# Recognition of a bacterial COQ7 by a helical minibinder

The target was COQ7 from Bacillota, annotated as a ubiquinone biosynthesis protein.

Target sequence: MMNHILRLKEFYLLEMFQLTLYESQMGALQNEYIKHAYERMIELERHHVDFYKEIIIKYGEDVPIFSGGLASLAGHILGDVALDLTTAENRYKFGIAVETKAIEMYRTFIVENWEYPDIQKRAWHNMIDEEFHLLWYKDNLNHTTSLVQST

The 65-residue starting binder: MSDDDDDDLDERVERAFREMMSATNEEEVEEAAERALSELDDDNPEVSFFLRFVLLPLKAYFRDR

Structure prediction before any mutation:
Amino acid sequence: MMNHILRLKEFYLLEMFQLTLYESQMGALQNEYIKHAYERMIELERHHVDFYKEIIIKYGEDVPIFSGGLASLAGHILGDVALDLTTAENRYKFGIAVETKAIEMYRTFIVENWEYPDIQKRAWHNMIDEEFHLLWYKDNLNHTTSLVQST
Amino acid sequence: MSDDDDDDLDERVERAFREMMSATNEEEVEEAAERALSELDDDNPEVSFFLRFVLLPLKAYFRDR
């Protein structure tokens, strides 16, 4: 019980970070195709955040508000120009790194929580969403100039 | 205990995190992360996890620049 509660809080922070990272990355864009793709990713990340918030509460725990605020701040800062991520290439490379680590975490989490079907099933859905985000980033890194001046 | 003590932990964590974000190379980000984690390890396990998570893509970013 306590180990998977800590894991749920860890995933809440991860998802808060991803949400604000993608919101900040989208906020600097003018290309409609790329903005629409980010809108879809952001919608999924909000559903991920809502799931972890709701399941933490369901288990009688407090959502880690201070820690979530720190994760959101990190996402905002890294999604802004702090690491020169406004170029399409750097944005996609960072997205690949983030999604790759998130997927690795999801694989471990699913195995560790095999005995909790409601958590495990949702974690599978969330991991598959991250796999599509990763594929999207990789494809766009390969075609940065063909989407035009997507910066 | 004073308000400065409560303030101390939150401000130290935030400062250490901002130091990680200000790093310009892989060595600087690792050093900032080690300072942040040394202040947190037993008291804030979900934050410690998050800092380790963020460290990995930051290191990859600097390594590939």
């Amino acid at each position: 019980m306590m180990n998977h509660i800590l894991r749920l809080k860890e995933f809440y922070l991860l998802e808060m970070f991803q949400l604000t990272l993608y919101e900040s990355q989208m906020g600097a864009l003018q290309n409609e195709y790329i903005k629409h793709a980010y809108e879809r990713m952001i919608e999924l990340e909000r559903h991920h955040v809502d799931f972890y918030k709701e399941i933490i509460i369901k288990y009688g725990e407090d959502v880690p508000i201070f820690s979530g605020g720190l994760a959101s701040l990190a996402g905002h800062i890294l999604g802004d120009v702090a690491l020169d991520l406004t170029t399409a290439e750097n944005r996609y490379k960072f997205g690949i790194a983030v999604e790759t680590k998130a997927i690795e975490m999801y694989r471990t989490f699913i195995v560790e929580n095999w005995e909790y079907p409601d958590i495990q099933k949702r974690a599978w859905h969330n991991m598959i969403d991250e796999e599509f985000h990763l594929l999207w980033y990789k494809d766009n890194l390969n075609h940065t100039t063909s989407l035009v001046q997507s910066t | 205990m004073s308000d400065d003590d409560d303030d101390d932990l939150d401000e130290r964590v935030e400062r250490a995190f901002r130091e990680m974000m200000s790093a310009t190379n892989e060595e600087e980000v690792e050093e900032a992360a080690e300072r942040a984690l040394s202040e947190l390890d037993d008291d804030n396990p979900e934050v410690s996890f998050f800092l380790r998570f963020v460290l990995l893509p930051l290191k990859a970013y600097f390594r590939d620049r």

The site was a largely helical surface. Binder helix 1 lay along target residues from Phe66 to Leu78, while helix 3 ran from target Leu6 across Phe17 toward Phe94 and Leu85. All structures and binding outcomes here were computed, and none was measured. Each round tested mutations on the reference, the best design up to that point.

## 1. F17H

Binder Phe17, in helix 1, rested against target Leu70 and Ala74. With histidine in its place, predicted binding was greatly reduced, and the starting design remained the reference. The variant could not be placed reliably on the target. A rigid, polar ring may have been a poor match for this nonpolar patch.

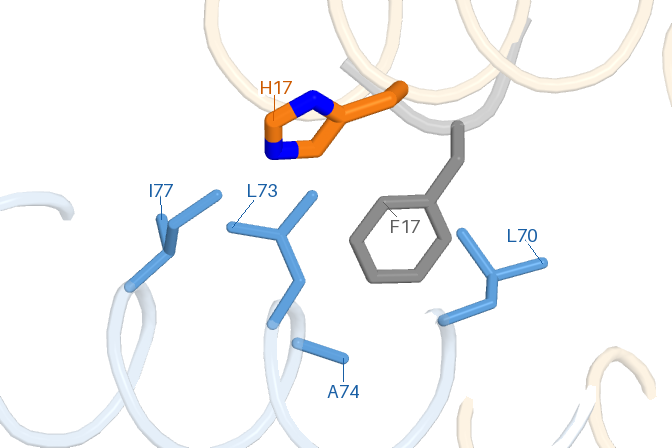
F17H overlaid on the earlier pose near target Leu70, Leu73, Ala74 and Ile77, with the old side chain gray, the new one orange and target residues blue. The close-ups each come from a single predicted structure, whose polar contacts are dashed; the text follows the consensus of the predictions, so the two can differ.

## 2. L58R

Leu58, in binder helix 3, only grazed target Leu78 and Phe94. Arginine was predicted to be harmful and was not kept. No dependable pose emerged, but a charge would plausibly be costly to bury beside these hydrophobic residues.

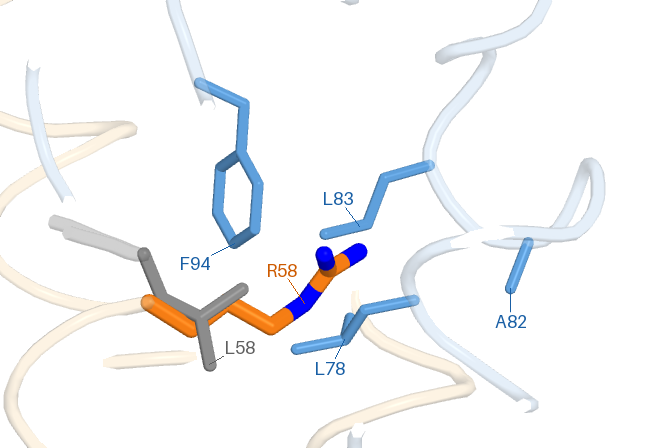
L58R overlaid on the earlier pose, with target Leu78, Ala82, Leu83 and Phe94.

## 3. V54M + Y61S + F62M

In helix 3, Val54 touched target Phe17, Tyr61 lay against target Leu85 and Asn90, and Phe62 had no lasting partner. Predicted binding was essentially unchanged, so the reference stood. Met54 added target Ala74 and Leu78, while Ser61 and Met62 made no stable contact and binder Phe17 lost target Leu70. Gains and losses may have cancelled.

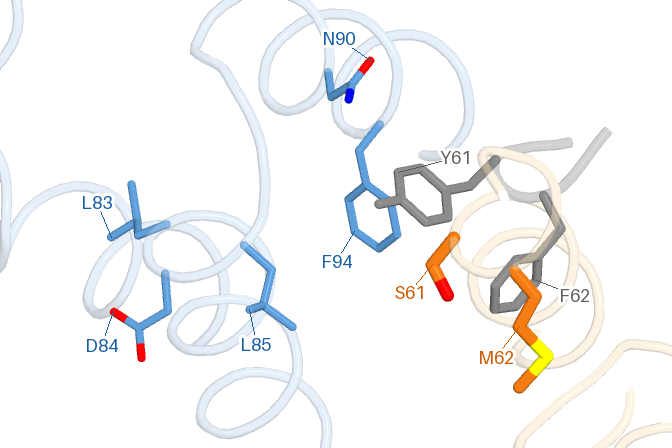
Y61S and F62M, with target Leu83, Asp84, Leu85, Asn90 and Phe94.

## 4. V47N

Binder Val47, early in helix 3, sat against target Ser67. Computed binding went down sharply with asparagine, and the mutation was discarded. The complex had no trustworthy pose to explain the drop. Asparagine is short, polar and a weak helix former, so it may have unsettled both the helix and its packing.

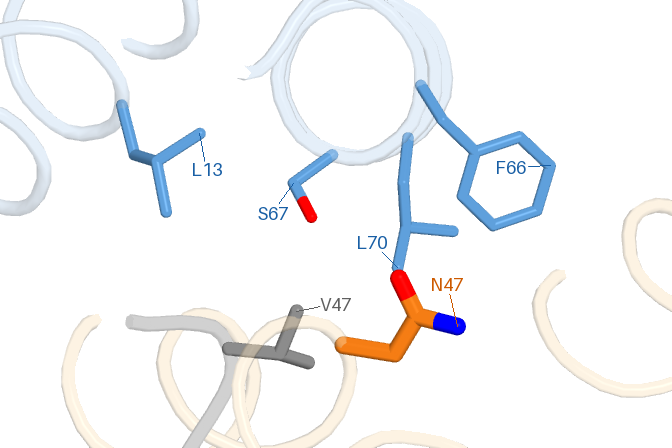
V47N, with target Leu13, Phe66, Ser67 and Leu70.

## 5. P57V

Pro57, within helix 3, contacted target Phe94, Ala97 and Val98. The valine variant was far superior by the score and became the reference. Val57 kept those partners and added Lys101. Further along, binder Tyr61 reached target Lys93, and binder Arg65 hydrogen-bonded to the backbone of target Leu83. Proline lacks the amide hydrogen needed for helical hydrogen bonding, so replacing it probably steadied the helix while preserving a nonpolar contact.

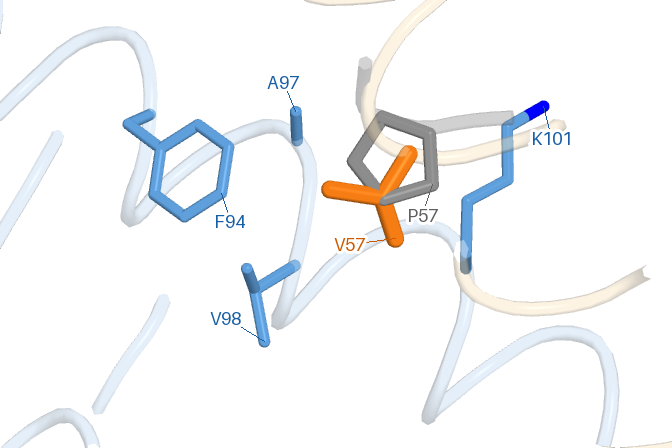
P57V, with target Phe94, Ala97, Val98 and Lys101.

## 6. P45Y + F50M + V57I

Binder Pro45 touched target Leu6, Phe50 met target Leu13 and Phe17, and Val57 held its newly described patch. Together the mutations were predicted to be harmless but no better, and none was retained.

Tyr45 hydrogen-bonded to target Glu10, Met50 added Ala71, and Ile57 traded Ala97 and Lys101 for Phe17. The pose shifted, giving helix 1 new contacts while binder Leu58 and Tyr61 left target Leu83. The interface seemed rearranged without net benefit.

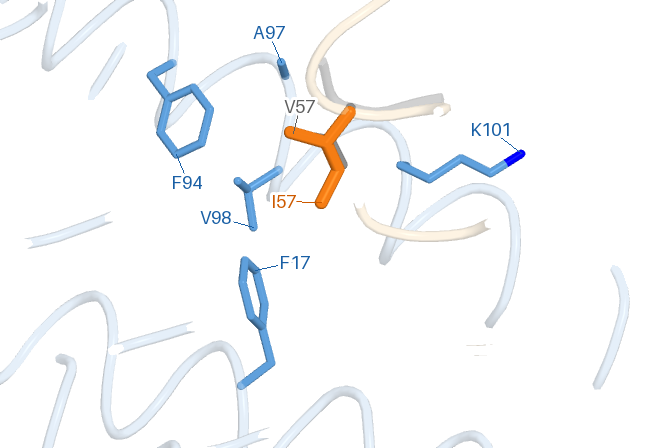
V57I, with target Phe17, Phe94, Ala97, Val98 and Lys101.

## 7. F17L

In the current reference, binder Phe17 merely brushed target Leu70. Leucine improved predicted binding and was carried forward. Leu17 settled on target Ala74 and the pose moved: binder Leu9 gained target Phe66 and Leu70, and binder Glu14 gained Leu73, although Leu58 and Tyr61 lost target Leu83. A smaller, more adaptable side chain than either ring probably let helix 1 seat better.

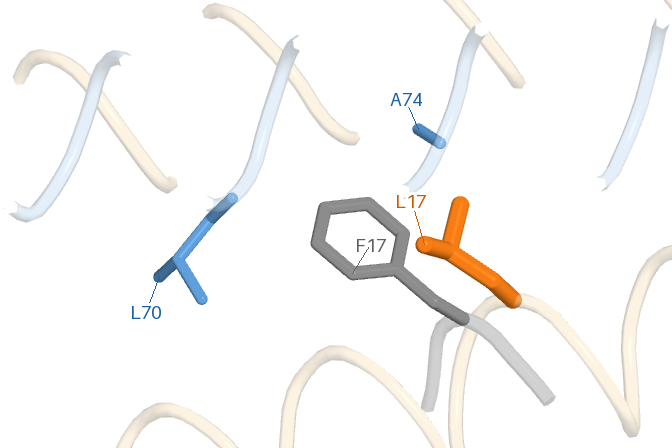
F17L, with target Leu70 and Ala74.

## 8. E46K

Binder Glu46 lay against target Lys9, Glu10, Leu13 and Ser67, hydrogen-bonding to the serine. Lysine was expected to hurt substantially and was dropped. Lys46 contacted only target Pro64, and binder Leu9 lost Leu70. Repulsion from target Lys9 may have driven the new positive charge out of the site.

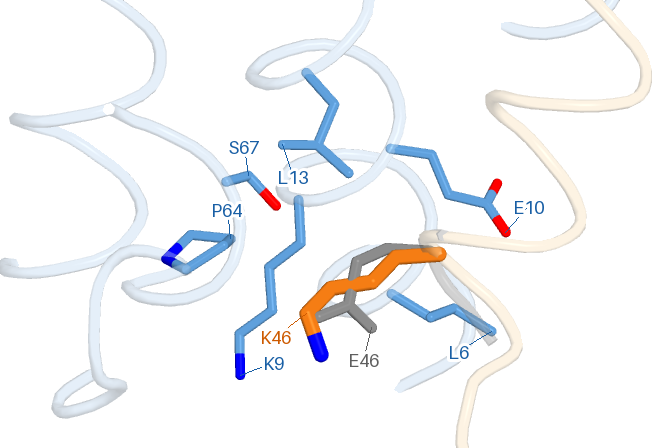
E46K, with target Leu6, Lys9, Glu10, Leu13, Pro64 and Ser67.

## 9. D6E + D10E + M21A

Along helix 1, Asp6 had no regular partner, Asp10 touched target Phe66, and Met21 covered target Ile77, Leu78 and Val81. Computed binding went up, making this the new reference.

Glu6 reached target Phe66, Glu10 met Phe66 and Leu70, and Ala21 only skimmed the surface. Binder Met1, Leu17 and Val47 gained target Phe66, Ile77 and Leu70, respectively. Glutamate is longer and more helix-friendly than aspartate, and alanine may have allowed a closer approach, but no single mutation could be credited.

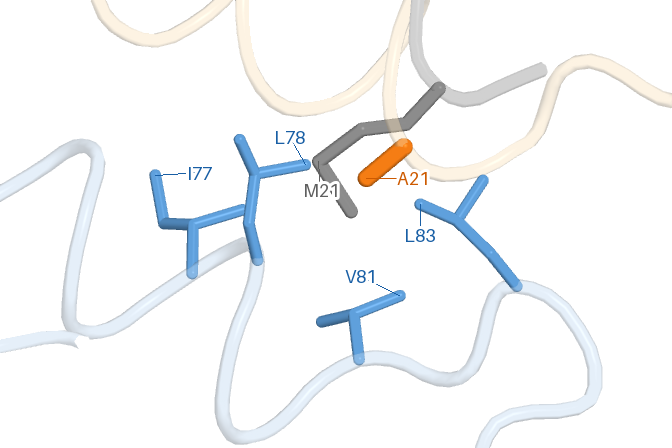
M21A, with target Ile77, Leu78, Val81 and Leu83.

## 10. F50L

Binder Phe50 spanned target Leu13, Phe17, Ala71 and Ala74. Leucine left predicted binding about level and was not adopted. Leu50 touched Leu70 and Ala71, while binder Phe49 picked up target Leu13, perhaps compensating. Binder Met1, Leu9 and Pro45 lost contacts with target Phe66, Leu70 and Leu6, respectively.

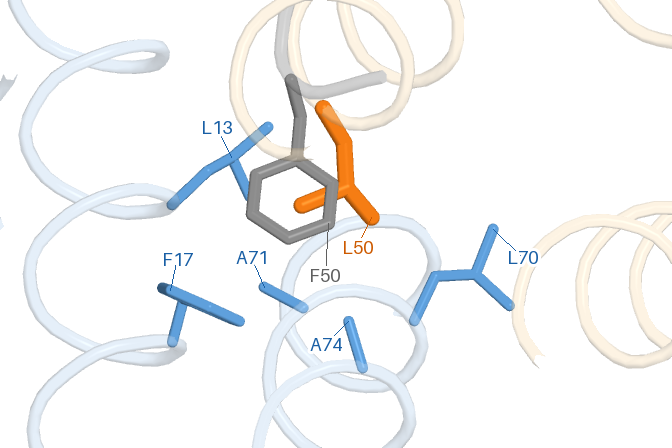
F50L, with target Leu13, Phe17, Leu70, Ala71 and Ala74.

## 11. E46L

Binder Glu46 now contacted target Lys9 and Leu13 and still hydrogen-bonded to Ser67. Leucine was predicted to be harmless, and the reference stayed. Leu46 packed against target Leu6, Lys9, Glu10, Pro64 and Ser67, while the same Met1, Leu9 and Pro45 contacts disappeared. The hydrogen bond thus appeared dispensable, suggesting that charge had been lysine's problem.

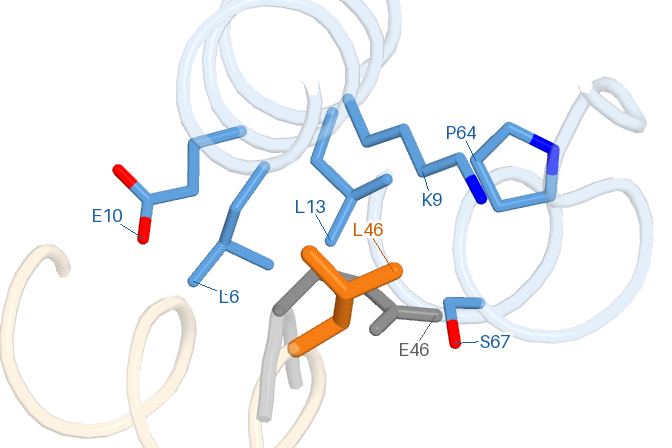
E46L, with target Leu6, Lys9, Glu10, Leu13, Pro64 and Ser67.

## 12. A36G

Ala36, in binder helix 2, made no persistent target contact. Computed binding hardly moved with glycine, which was not kept. Gly36 also stayed off the interface, and binder Glu10 lost target Phe66 without evident cost.

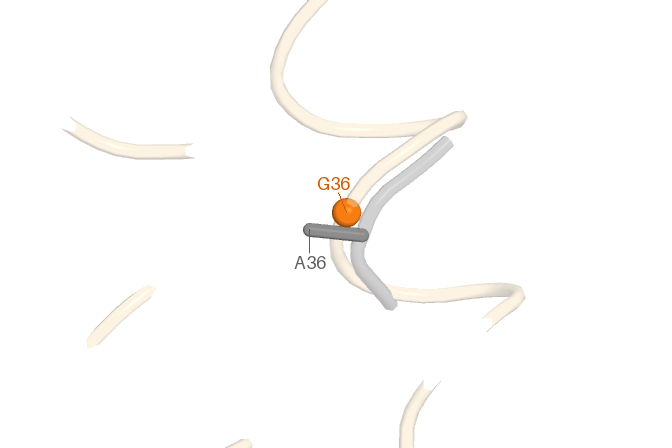
A36G, with no target residue near enough to be drawn.

## 13. L51I

Binder Leu51 belonged to helix 3 but did not engage the target. The isoleucine variant was neither superior nor inferior by the score, leaving the reference in place. Ile51 found no partner either, as might be expected of so conservative an exchange.

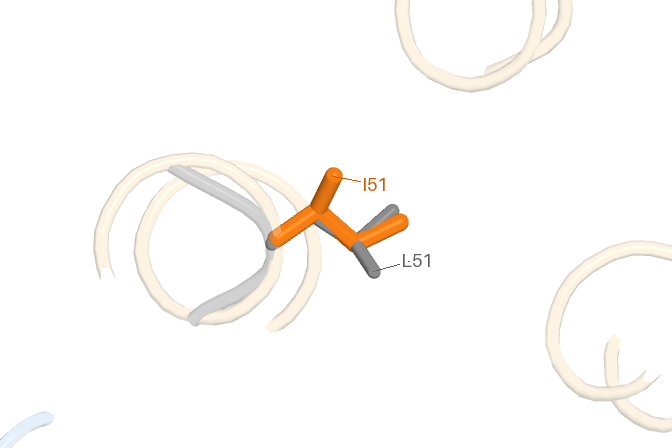
L51I, with no target residue within drawing range.

## 14. A33G

Ala33 was another helix 2 residue without a steady target partner. With glycine, predicted binding was unchanged, and alanine was retained. Gly33 made no contact, and binder Met1 slipped off target Phe66. Glycine usually weakens helices, but no penalty was apparent.

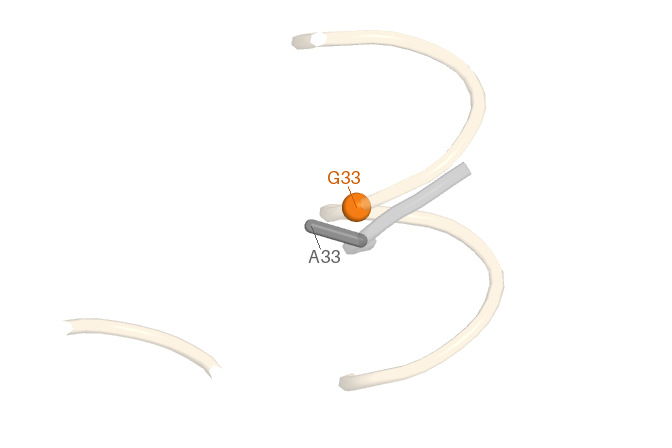
A33G, with no target residue close enough to show.

## 15. E6R + E46P + R65K

Binder Glu6 touched target Phe66, Glu46 held Lys9, Leu13 and Ser67, and Arg65 formed a salt bridge with target Asp84. The set was expected neither to help nor to hurt and was set aside.

Arg6 kept Phe66, though binder Met1 and Glu10 lost it. Pro46 met target Leu6 and Leu13, and Lys65 only grazed Lys93. Neither polar link seemed essential in this combination, and proline was probably tolerated because it sat in the helix's first turn.

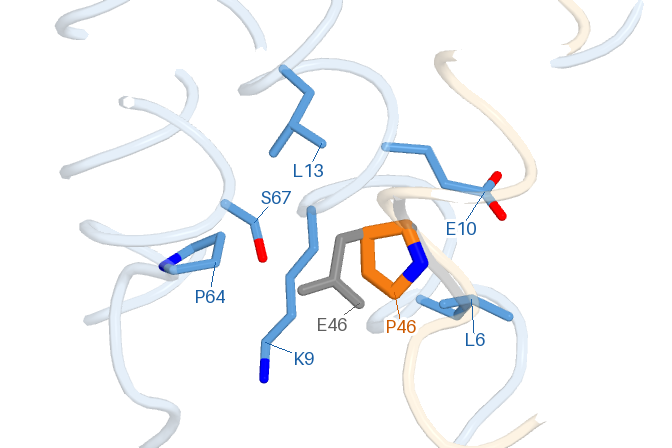
E46P, with target Leu6, Lys9, Glu10, Leu13, Pro64 and Ser67.

## 16. L56E

Binder Leu56 leaned on target Lys101. Glutamate made no real difference to computed binding and was not carried forward. Glu56 packed against the same lysine without forming a salt bridge, so complementary charge alone apparently offered little.

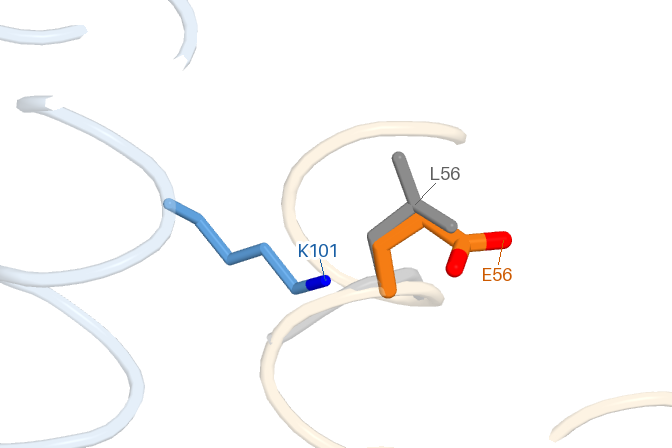
L56E, with target Lys101.

## 17. L17Q + V47E + F50V

Binder Leu17 contacted target Ala74 and Ile77, Val47 touched Leu70, and Phe50 spanned Leu13, Phe17, Ala71 and Ala74. Predicted binding stayed about the same, as did the reference.

Gln17 kept Ala74 and hydrogen-bonded to the backbone of target Leu70. Glu47 lay on Phe66 and Leu70, and Val50 kept Leu13 and Ala71. Unlike the earlier histidine and asparagine, these flexible polar residues may have packed with their methylene groups, although the surrounding design had also changed.

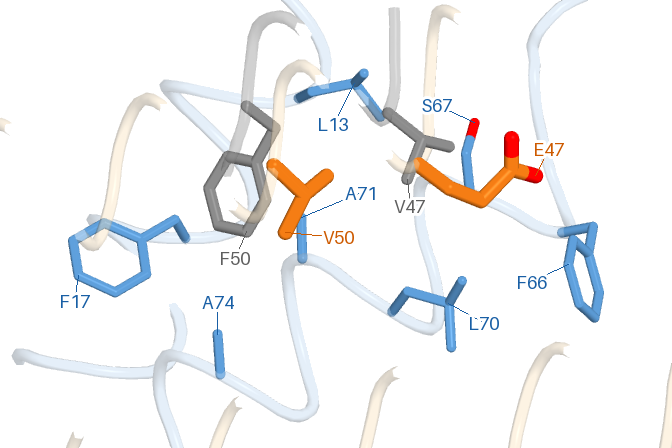
F50V and V47E, with target Leu13, Phe17, Phe66, Ser67, Leu70, Ala71 and Ala74.

## 18. F50V

Valine alone replaced binder Phe50, removing the ring that had covered target Leu13, Phe17, Ala71 and Ala74. It was predicted to be harmless, without displacing the reference. Val50 retained Leu13 and Ala71, while binder Phe49 and Val54 picked up target Leu13 and Phe17, respectively, perhaps filling in. As in rounds 10 and 17, binder Met1, Leu9 and Pro45 each lost a contact.

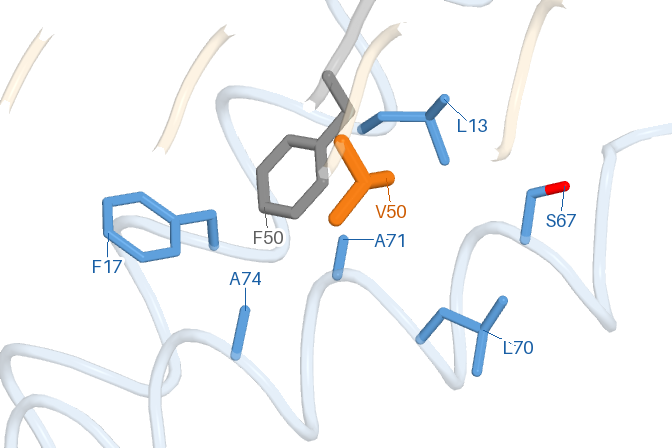
F50V, with target Leu13, Phe17, Ser67, Leu70, Ala71 and Ala74.

## The best design and what the target favored

The best design came from round 9 and carried D6E + D10E + F17L + M21A + P57V. Its predicted binding was far better than that of the start, and its interface was modelled with confidence.

Final sequence: MSDDDEDDLEERVERALREMASATNEEEVEEAAERALSELDDDNPEVSFFLRFVLLVLKAYFRDR

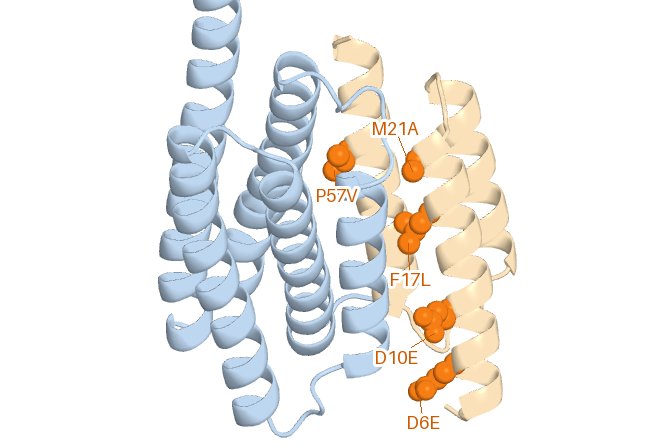
The final complex, with the target pale blue, the binder pale orange and side chains that differ from the start as orange spheres.

The predictions favored two helices presenting mostly nonpolar surfaces. On helix 3, valine in place of proline at position 57, against target Phe94, Ala97, Val98 and Lys101, gave the largest gain. Binder Phe49 and Phe53 covered the region around target Met105, though neither was varied, and Leu58, Tyr61 and Phe62 met target Leu83. Position 50 accepted smaller hydrophobic residues, and position 56 took leucine or glutamate.

On helix 1, the predictions favored leucine over a ring at position 17, beside target Ala74 and Ile77, with binder Leu9 and Val13 on target Leu70. Glutamates at 6 and 10 with alanine at 21 were favored as a group.

The changes to avoid, each predicted to weaken binding, were histidine at 17, lysine at 46, asparagine at 47 and arginine at 58. Added hydrogen bonds brought no evident gain, and the predictions chiefly favored well-fitted nonpolar side chains on uninterrupted helices.